# Shaping a nanobody against a Nonomuraea DUF2188 domain-containing protein

Target sequence: MGHHHTPCTPRPARQLFEITALDAAGEQWHTIGWGVDRAEAETVAQDCVTRPVSPYRAARVRHDGRLIAEHHRRAR

Starting nanobody (VHH): EVQLVESGGGLVQPGRSLTLSCAASGFTFSTNIMGWYRQAPGKQRELVAAIFRAAEAIADSVKGRFTISRDNAKNSIYLQMNSLRPEDTALYYCAANERAIRKFYWGQGTQVTVSS

In silico complex, binder last:
Amino acid sequence: MGHHHTPCTPRPARQLFEITALDAAGEQWHTIGWGVDRAEAETVAQDCVTRPVSPYRAARVRHDGRLIAEHHRRAR
Amino acid sequence: EVQLVESGGGLVQPGRSLTLSCAASGFTFSTNIMGWYRQAPGKQRELVAAIFRAAEAIADSVKGRFTISRDNAKNSIYLQMNSLRPEDTALYYCAANERAIRKFYWGQGTQVTVSS
């Protein structure tokens, strides 16, 4: 790691990531978990729509009130 | 068996304050993310605030007015609601995410009504 480069600034509170999923009927988004960072949240969301058996057809990652990512299960 | 029990809801006038409480049992409190959601009539349930150790999320619509906190000794989280507005009227749910087993839990809800 390098030398001291960080300014003396208060660290902002970390923002949790929300994972929501759309049920197979396409009617409602449900919270299925939270992540402490984007990578964790994206993994949960991607697993939600890629695993062989899932009640969900889509998953979203939201952060600070914003949609960050959306993943869809591909129809066969 | 995980249980989440909300309390502290009620009828209040605009501009007043309320504190909601959620007591949790049946899981390891310190390793779980907990939070508050709300659902107004005819609307979808939306995140209000969540907390895990030093990390938080808080909805833009309530920033500066609502604060989430936790008390590990009481296995509880709290939502301090200041400067309440009629649009804050909703059923408020406690929620918990037991991350190790990827399980999500909801409480029964406590009603908050902000009206003259």

The site on this DUF2188 domain-containing protein spans a strand surface that includes T31, I32, G33 and W34, loop residues R14, Q15, L16 and V36, and a helical stretch bearing E40, V44 and D47. Numbering runs sequentially along each chain and follows no antibody scheme.

Every structure and every verdict on binding here comes from computation, not experiment. A script picks the changes and applies them to the incumbent, the best design so far. The starting nanobody has no reliably modelled position on the target.

## The CDRs and the target loop around R14

F52L/R99N, in CDR2 and CDR3, scores below the starting design. It removes an aromatic ring and a positive charge, but neither molecule can be placed with confidence, so contacts cannot explain the difference. The start remains the incumbent.

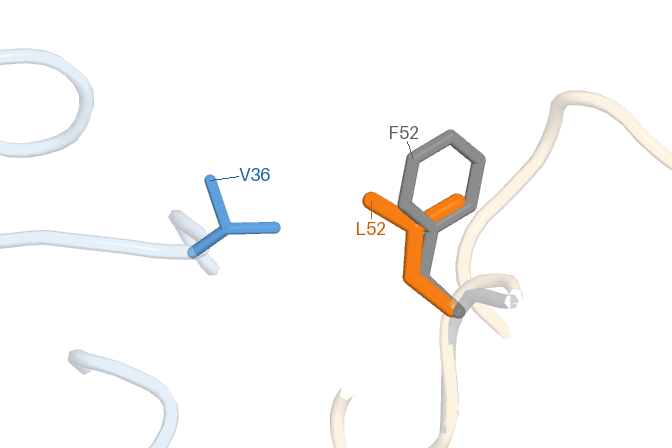
F52L near target V36, with the old binder laid onto the new pose, the old side chain in gray, the new one in orange and the target in blue. Dashes in these pictures mark polar contacts in a single prediction; the text follows the consensus of the predictions, so the two can differ.

T31E/R53E is predicted to strengthen binding and becomes the incumbent. The nanobody now takes up a defined position, with E53 in CDR2 forming a salt bridge to target R14, while E31 in CDR1 finds no consistent partner. Replacing a like charge with an opposite one near R14 is the likely explanation, although the two changes are not tested separately.

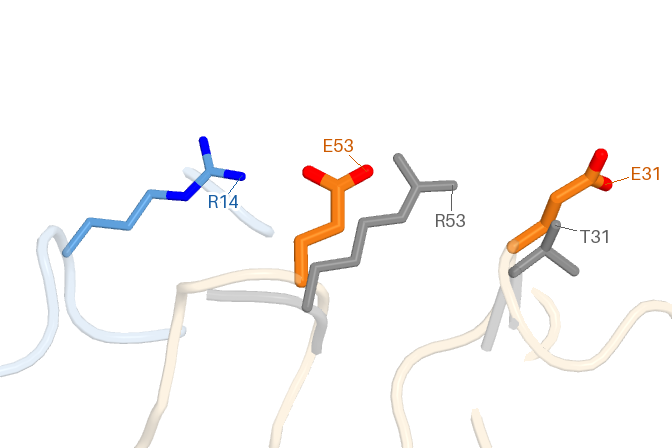
R53E and T31E in the binder, shown with target R14.

A57S/N97S is expected to be a weaker binder and is dropped. In the incumbent, A57 in CDR2 only grazes target Q15 and L16, whereas N97 in CDR3 lies against target G33 and W34 and hydrogen-bonds to the W34 backbone. The variant has no dependable pose. Serine may be too short to keep the asparagine's contacts.

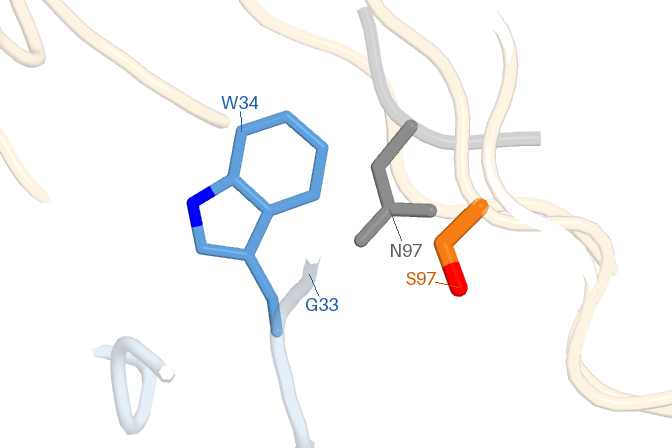
N97S beside target G33 and W34.

Predicted affinity is lower with A50I/A55Y, so both CDR2 alanines stay. A50 rests on target W34, and A55 fits against target R14 and L16. With larger side chains at both positions the placement becomes uncertain, which suggests that at least one of these spaces has little room beyond a methyl group.

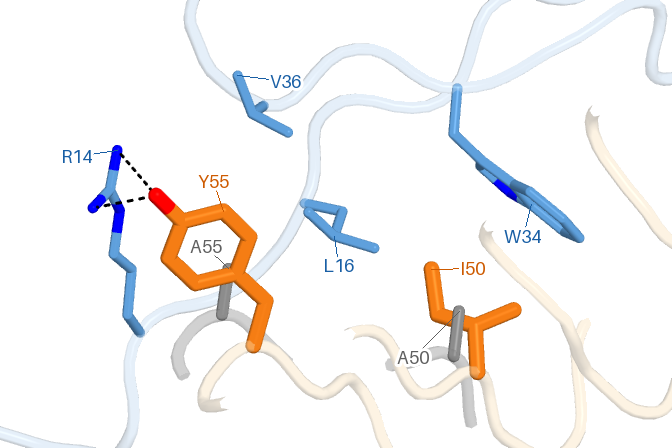
A55Y and A50I with target R14, L16, W34 and V36.

M34I/E56Y scores far below the incumbent. Binder M34, in CDR1, makes only glancing contact with target W34. E56 in CDR2 touches target P12 and pairs its backbone with those of target R14 and L16. Tyrosine could in principle make the same backbone hydrogen bonds, so the contacts do not readily explain why the pose is lost.

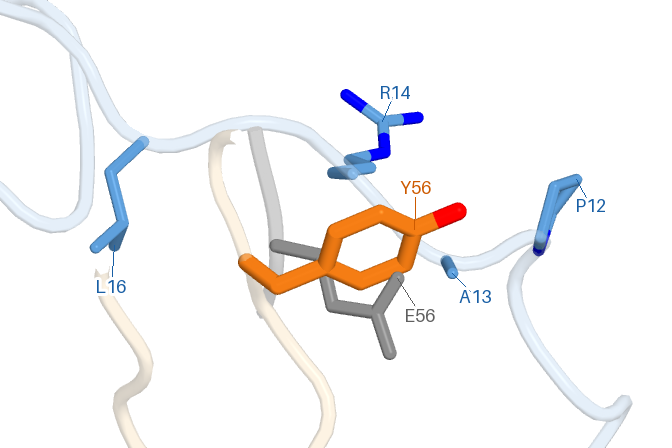
E56Y alongside target P12, A13, R14 and L16.

M34F/F52T is predicted to be very harmful. Binder F52 covers target L16 and V36, a hydrophobic patch that a small, polar threonine would probably cover poorly. M34 hardly reaches the target, so any effect there may act through the nanobody's own packing. The variant cannot be placed reliably, and either change could be responsible.

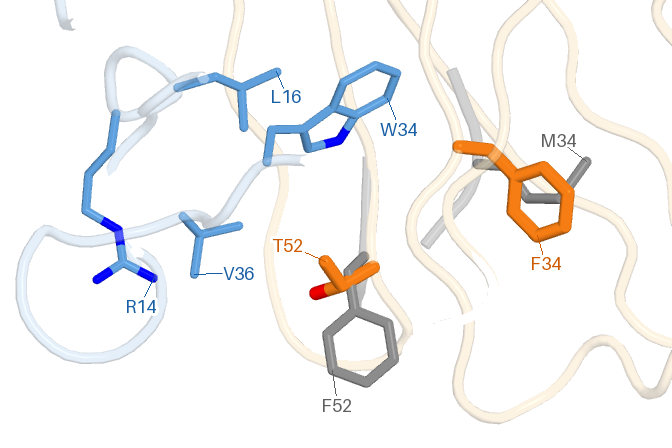
F52T and M34F with target R14, L16, W34 and V36.

## CDR3 and the strand at G33 and W34

A95M/N97V, both in CDR3, is predicted to weaken binding greatly. A95 sits at the very edge of target W34, and methionine asks for more room there. Valine, branched close to the backbone, cannot reproduce a side-chain hydrogen bond from N97 to the target strand. No convincing complex emerges, and neither change is kept.

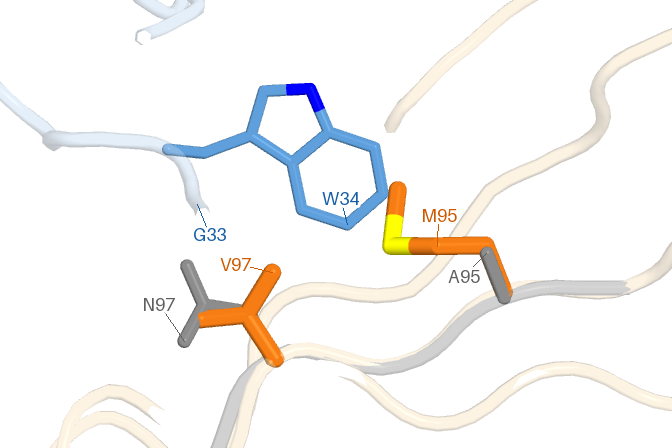
N97V and A95M near target G33 and W34, with the variant laid onto the earlier design's pose.

A57S/N97Y scores far above the incumbent and replaces it. Y97 lies on target G33 and W34 without the asparagine's hydrogen bond, and S57 now sits against target L16 and W34. Elsewhere, binder F52 gains contact with target R14 and binder A55 with target Q15, while framework Y37 loses its hydrogen bonds to target E18 and T31 and its packing on W34.

The earlier A57S/N97S design differs from this one only at position 97, so tyrosine is clearly favored over serine. Glycine has no side chain, and a plausible reading is that target G33 leaves an open stretch of strand that a flat ring covers well.

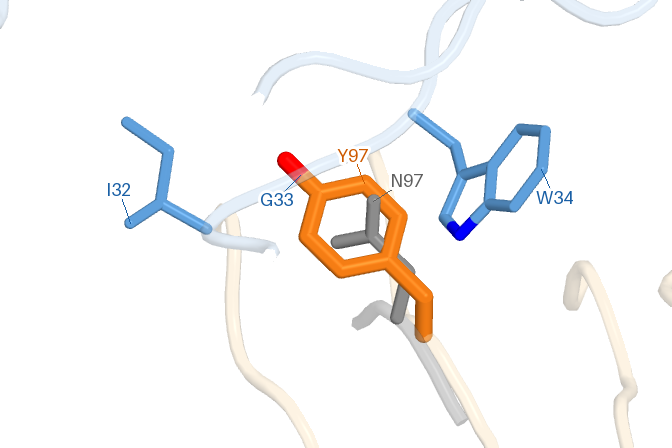
N97Y beside target I32, G33 and W34.

I51V/Y97V is expected to be a much weaker binder. I51 in CDR2 only brushes target L16, while Y97 is seated on target G33 and W34. Losing the ring seems the likelier reason that the variant has no settled position, though shortening I51 could also disturb CDR2.

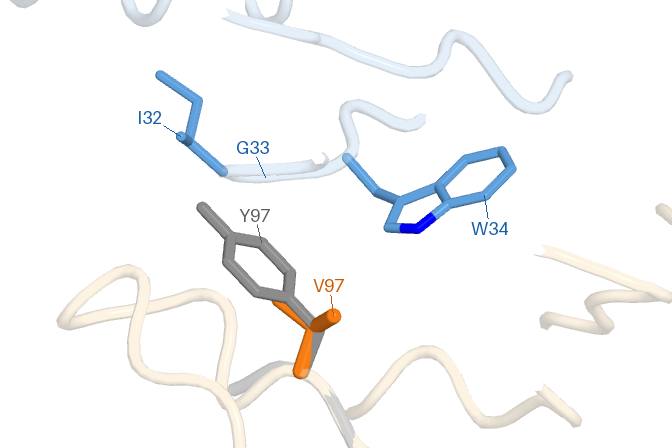
Y97V at target I32, G33 and W34, with the variant superposed on the earlier design's pose.

With E53P/Y97V, predicted affinity is much lower. The design gives up both the acid that pairs with target R14 and the ring over target G33 and W34, and proline also restricts the CDR2 backbone. Any of these could account for its uncertain placement. The incumbent keeps E53 and Y97.

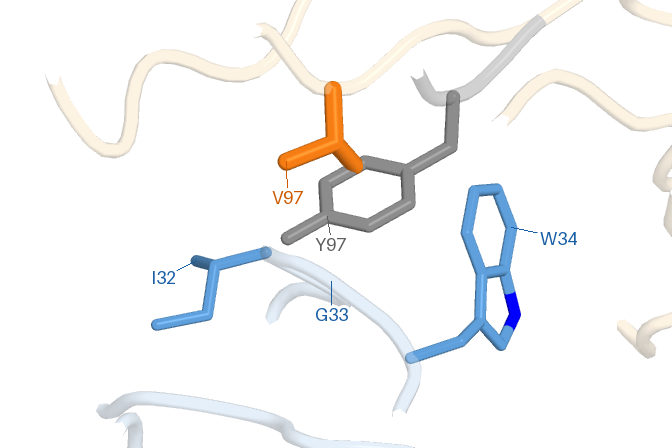
Y97V shown with target I32, G33 and W34.

S57R/Y97F is predicted to be harmless, scoring about level with the incumbent, and is not adopted. F97 covers target G33 and W34 as tyrosine does, suggesting that the ring matters more than the hydroxyl. R57 keeps the serine's contact with target W34 but exchanges L16 for D64. Binder I33 gains target G35 and V36, and framework Q44 loses target Q28, with no evident net benefit.

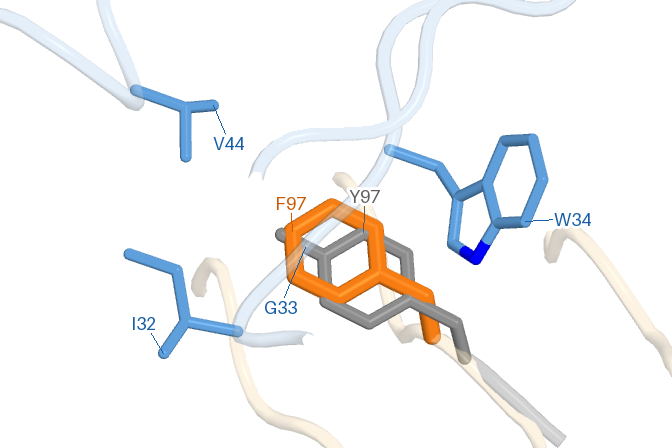
Y97F among target I32, G33, W34 and V44.

## The strand surface and its flanks at L16 and V36

I33V/F104L is predicted to be helpful, and both changes carry forward. In CDR1, V33 keeps the isoleucine's contacts with target L16 and W34. In CDR3, F104 spreads across target T31 through W34, whereas L104 touches only T31. Framework Y37 regains its hydrogen bond to target T31, and binder F52 leaves target R14.

Smaller side chains may let the framework settle more comfortably against the strand, although the gain cannot be assigned to either change. A residue that touches less of the target can belong to a higher-scoring design.

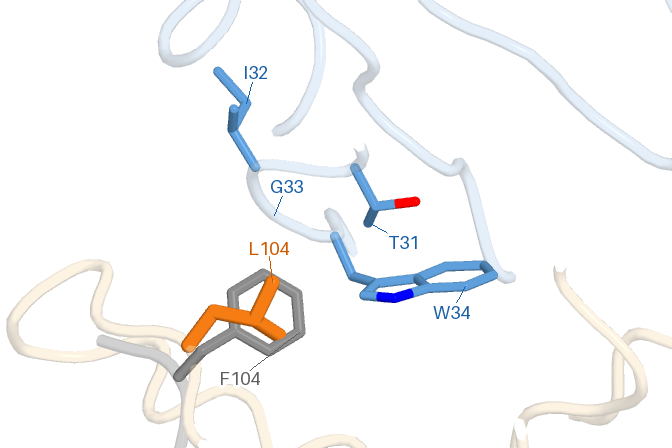
F104L along target T31, I32, G33 and W34.

V33I/Y97Q scores far below the new incumbent. V33 contacts target L16 and W34, but isoleucine has already done the same in a well-defined complex, so that reversal alone is unlikely to explain the loss of a reliable pose. Suspicion falls on glutamine, a flexible, polar substitute for the ring on target G33 and W34.

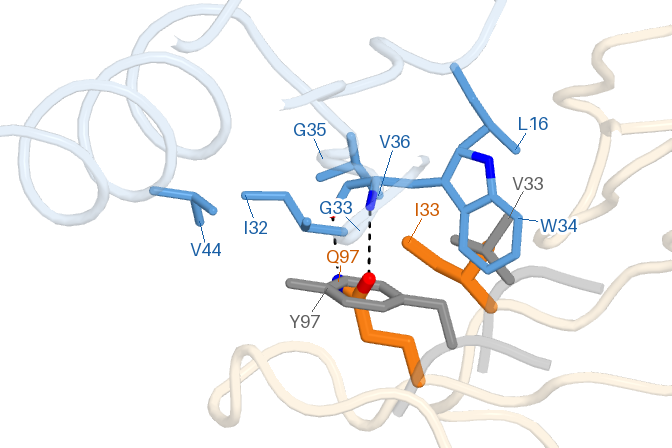
V33I and Y97Q with surrounding target residues, including L16, G33, W34 and V36.

Y97V/R99E is predicted to weaken binding sharply. In the incumbent, R99 of CDR3 leans on target V36 and forms a salt bridge with target E40, though it also lies near the positive R14. Glutamate might suit R14 but would be expected to repel E40. The variant cannot be placed confidently, and because it also loses the Y97 ring, the cost of the charge reversal is unknown.

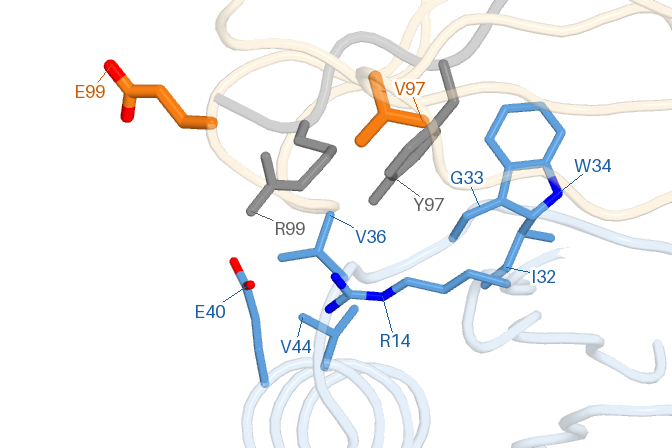
Y97V and R99E with target residues including R14, G33, W34, V36 and E40.

F52L/Y97N is expected to be a weaker binder and is set aside. The complex stays well defined, with N97 touching target G33 and W34 and recovering the hydrogen bond to the W34 backbone. L52 contacts target L16 where F52 contacts V36, and binder A55 loses target Q15. The hydrogen bond may be why asparagine can hold a pose without a ring, but it does not make up for what this pair removes.

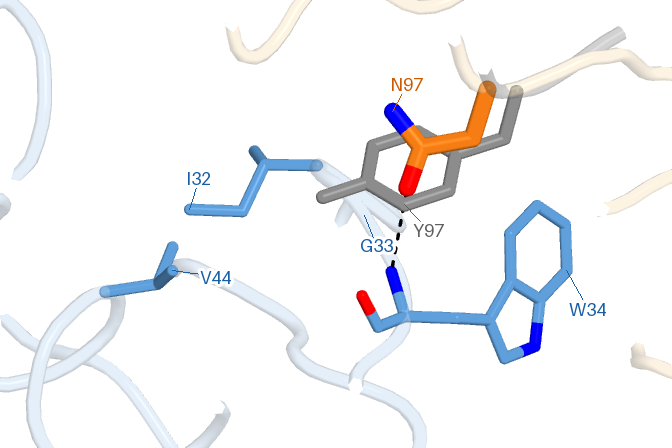
Y97N near target I32, G33, W34 and V44.

Predicted affinity is far lower for F52V/Y97M. The changes take one aromatic ring off target V36 and another off G33 and W34, leaving no trustworthy pose. Both replacements are hydrophobic, which suggests that size and shape count at one or both positions.

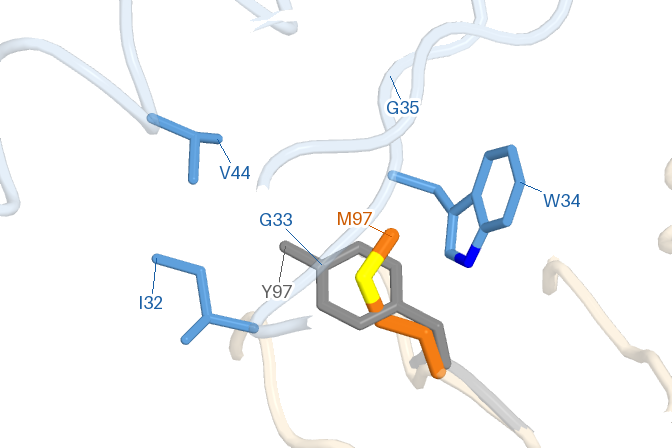
Y97M near target I32 through G35 and V44, with the variant laid onto the earlier design's pose.

## The loop and helix bordering the strand

A55S/Y97N is predicted to be very harmful. The pose survives, and N97 again hydrogen-bonds to the backbone of target W34. S55 keeps the alanine's contacts with target R14 and L16 and adds a hydrogen bond to R14, but no longer touches Q15.

New hydrogen bonds therefore need not improve a design. The drop is larger than with F52L/Y97N, hinting that serine at 55 is less well tolerated than leucine at 52, perhaps because burying a hydroxyl there costs more than its bond returns.

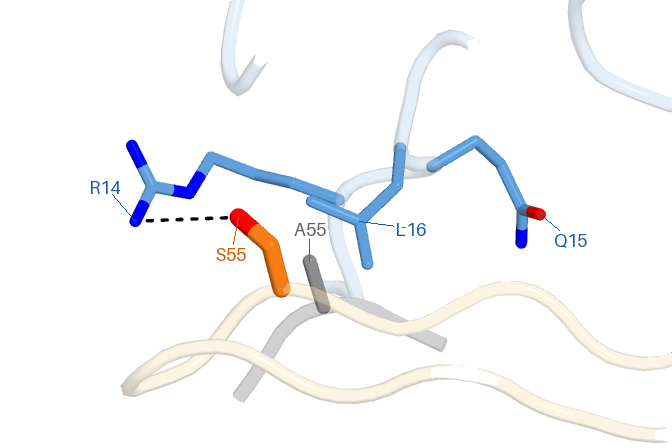
A55S beside target R14, Q15 and L16.

S57F/R102K scores about the same as the incumbent, which stays. F57 contacts target D64 and G65 in place of L16, while binder F52 picks up L16. In CDR3, R102 lies along target V44 and forms a salt bridge with D47, whereas K102 merely grazes V44. Framework Y37 also loses a hydrogen bond to target W34. Gains and losses may cancel, or these contacts may simply contribute little.

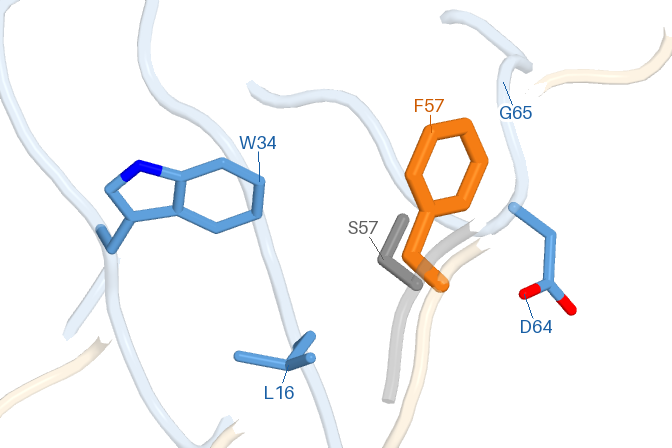
S57F with target L16, W34, D64 and G65.

F52V/Y97L is expected to be a far weaker binder and is discarded. Without the rings that cover target V36, G33 and W34, the nanobody again has no well-defined position. Leucine fares much as methionine does, but both designs carry F52V, so neither isolates the effect of position 97.

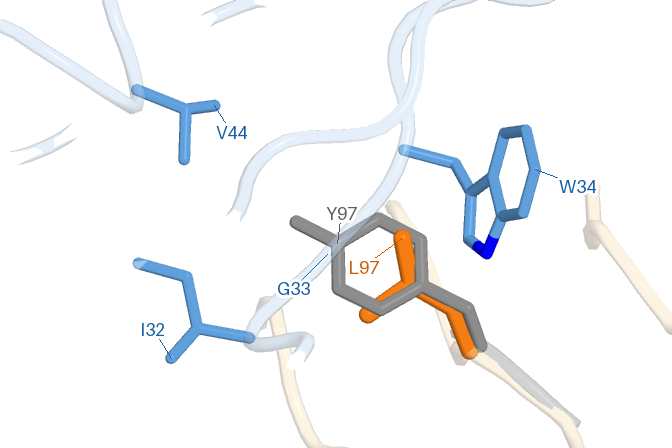
Y97L near target I32, G33, W34 and V44, with the variant superposed on the earlier design's pose.

## The whole interface

The best design carries T31E/I33V/R53E/A57S/N97Y/F104L. It scores far above the start, and its interface is predicted with confidence.

Final sequence: EVQLVESGGGLVQPGRSLTLSCAASGFTFSENVMGWYRQAPGKQRELVAAIFEAAESIADSVKGRFTISRDNAKNSIYLQMNSLRPEDTALYYCAAYERAIRKLYWGQGTQVTVSS

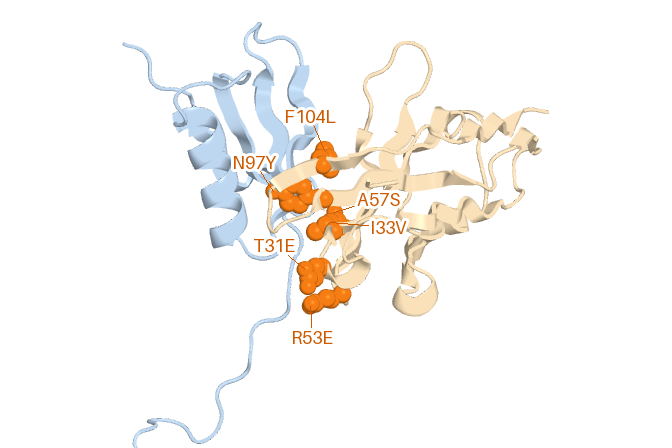
The whole final complex, with the target in pale blue, the binder in pale orange and the side chains that differ from the start as orange spheres.

Above all, the predictions favor a flat aromatic side chain at binder position 97, lying over target G33 and W34. Tyrosine serves, and phenylalanine appears to as well. Around it they favor modest hydrophobic residues: binder V33, L47 and A50 surround target W34, L104 meets target T31, and framework Y37 hydrogen-bonds to both of those target residues.

On the loop side, the favored binder keeps a small alanine at 55 against target R14 through L16, a phenylalanine at 52 on target V36, and an acid at 53 opposite R14. Along the helix, binder R99 and R102 pair with target E40 and D47, although neither bridge is shown to be essential. Position 57 looks permissive, with serine, arginine and phenylalanine all appearing in designs that score comparably to their parent or better.

The predictions argue most consistently against nonaromatic residues at 97, whether polar or hydrophobic. They also disfavor designs that shrink F52, enlarge A50 and A55 together, or replace binder M34. Because every change arrives with a partner, these preferences are firmest where they recur across different pairs, as they do for the ring at 97.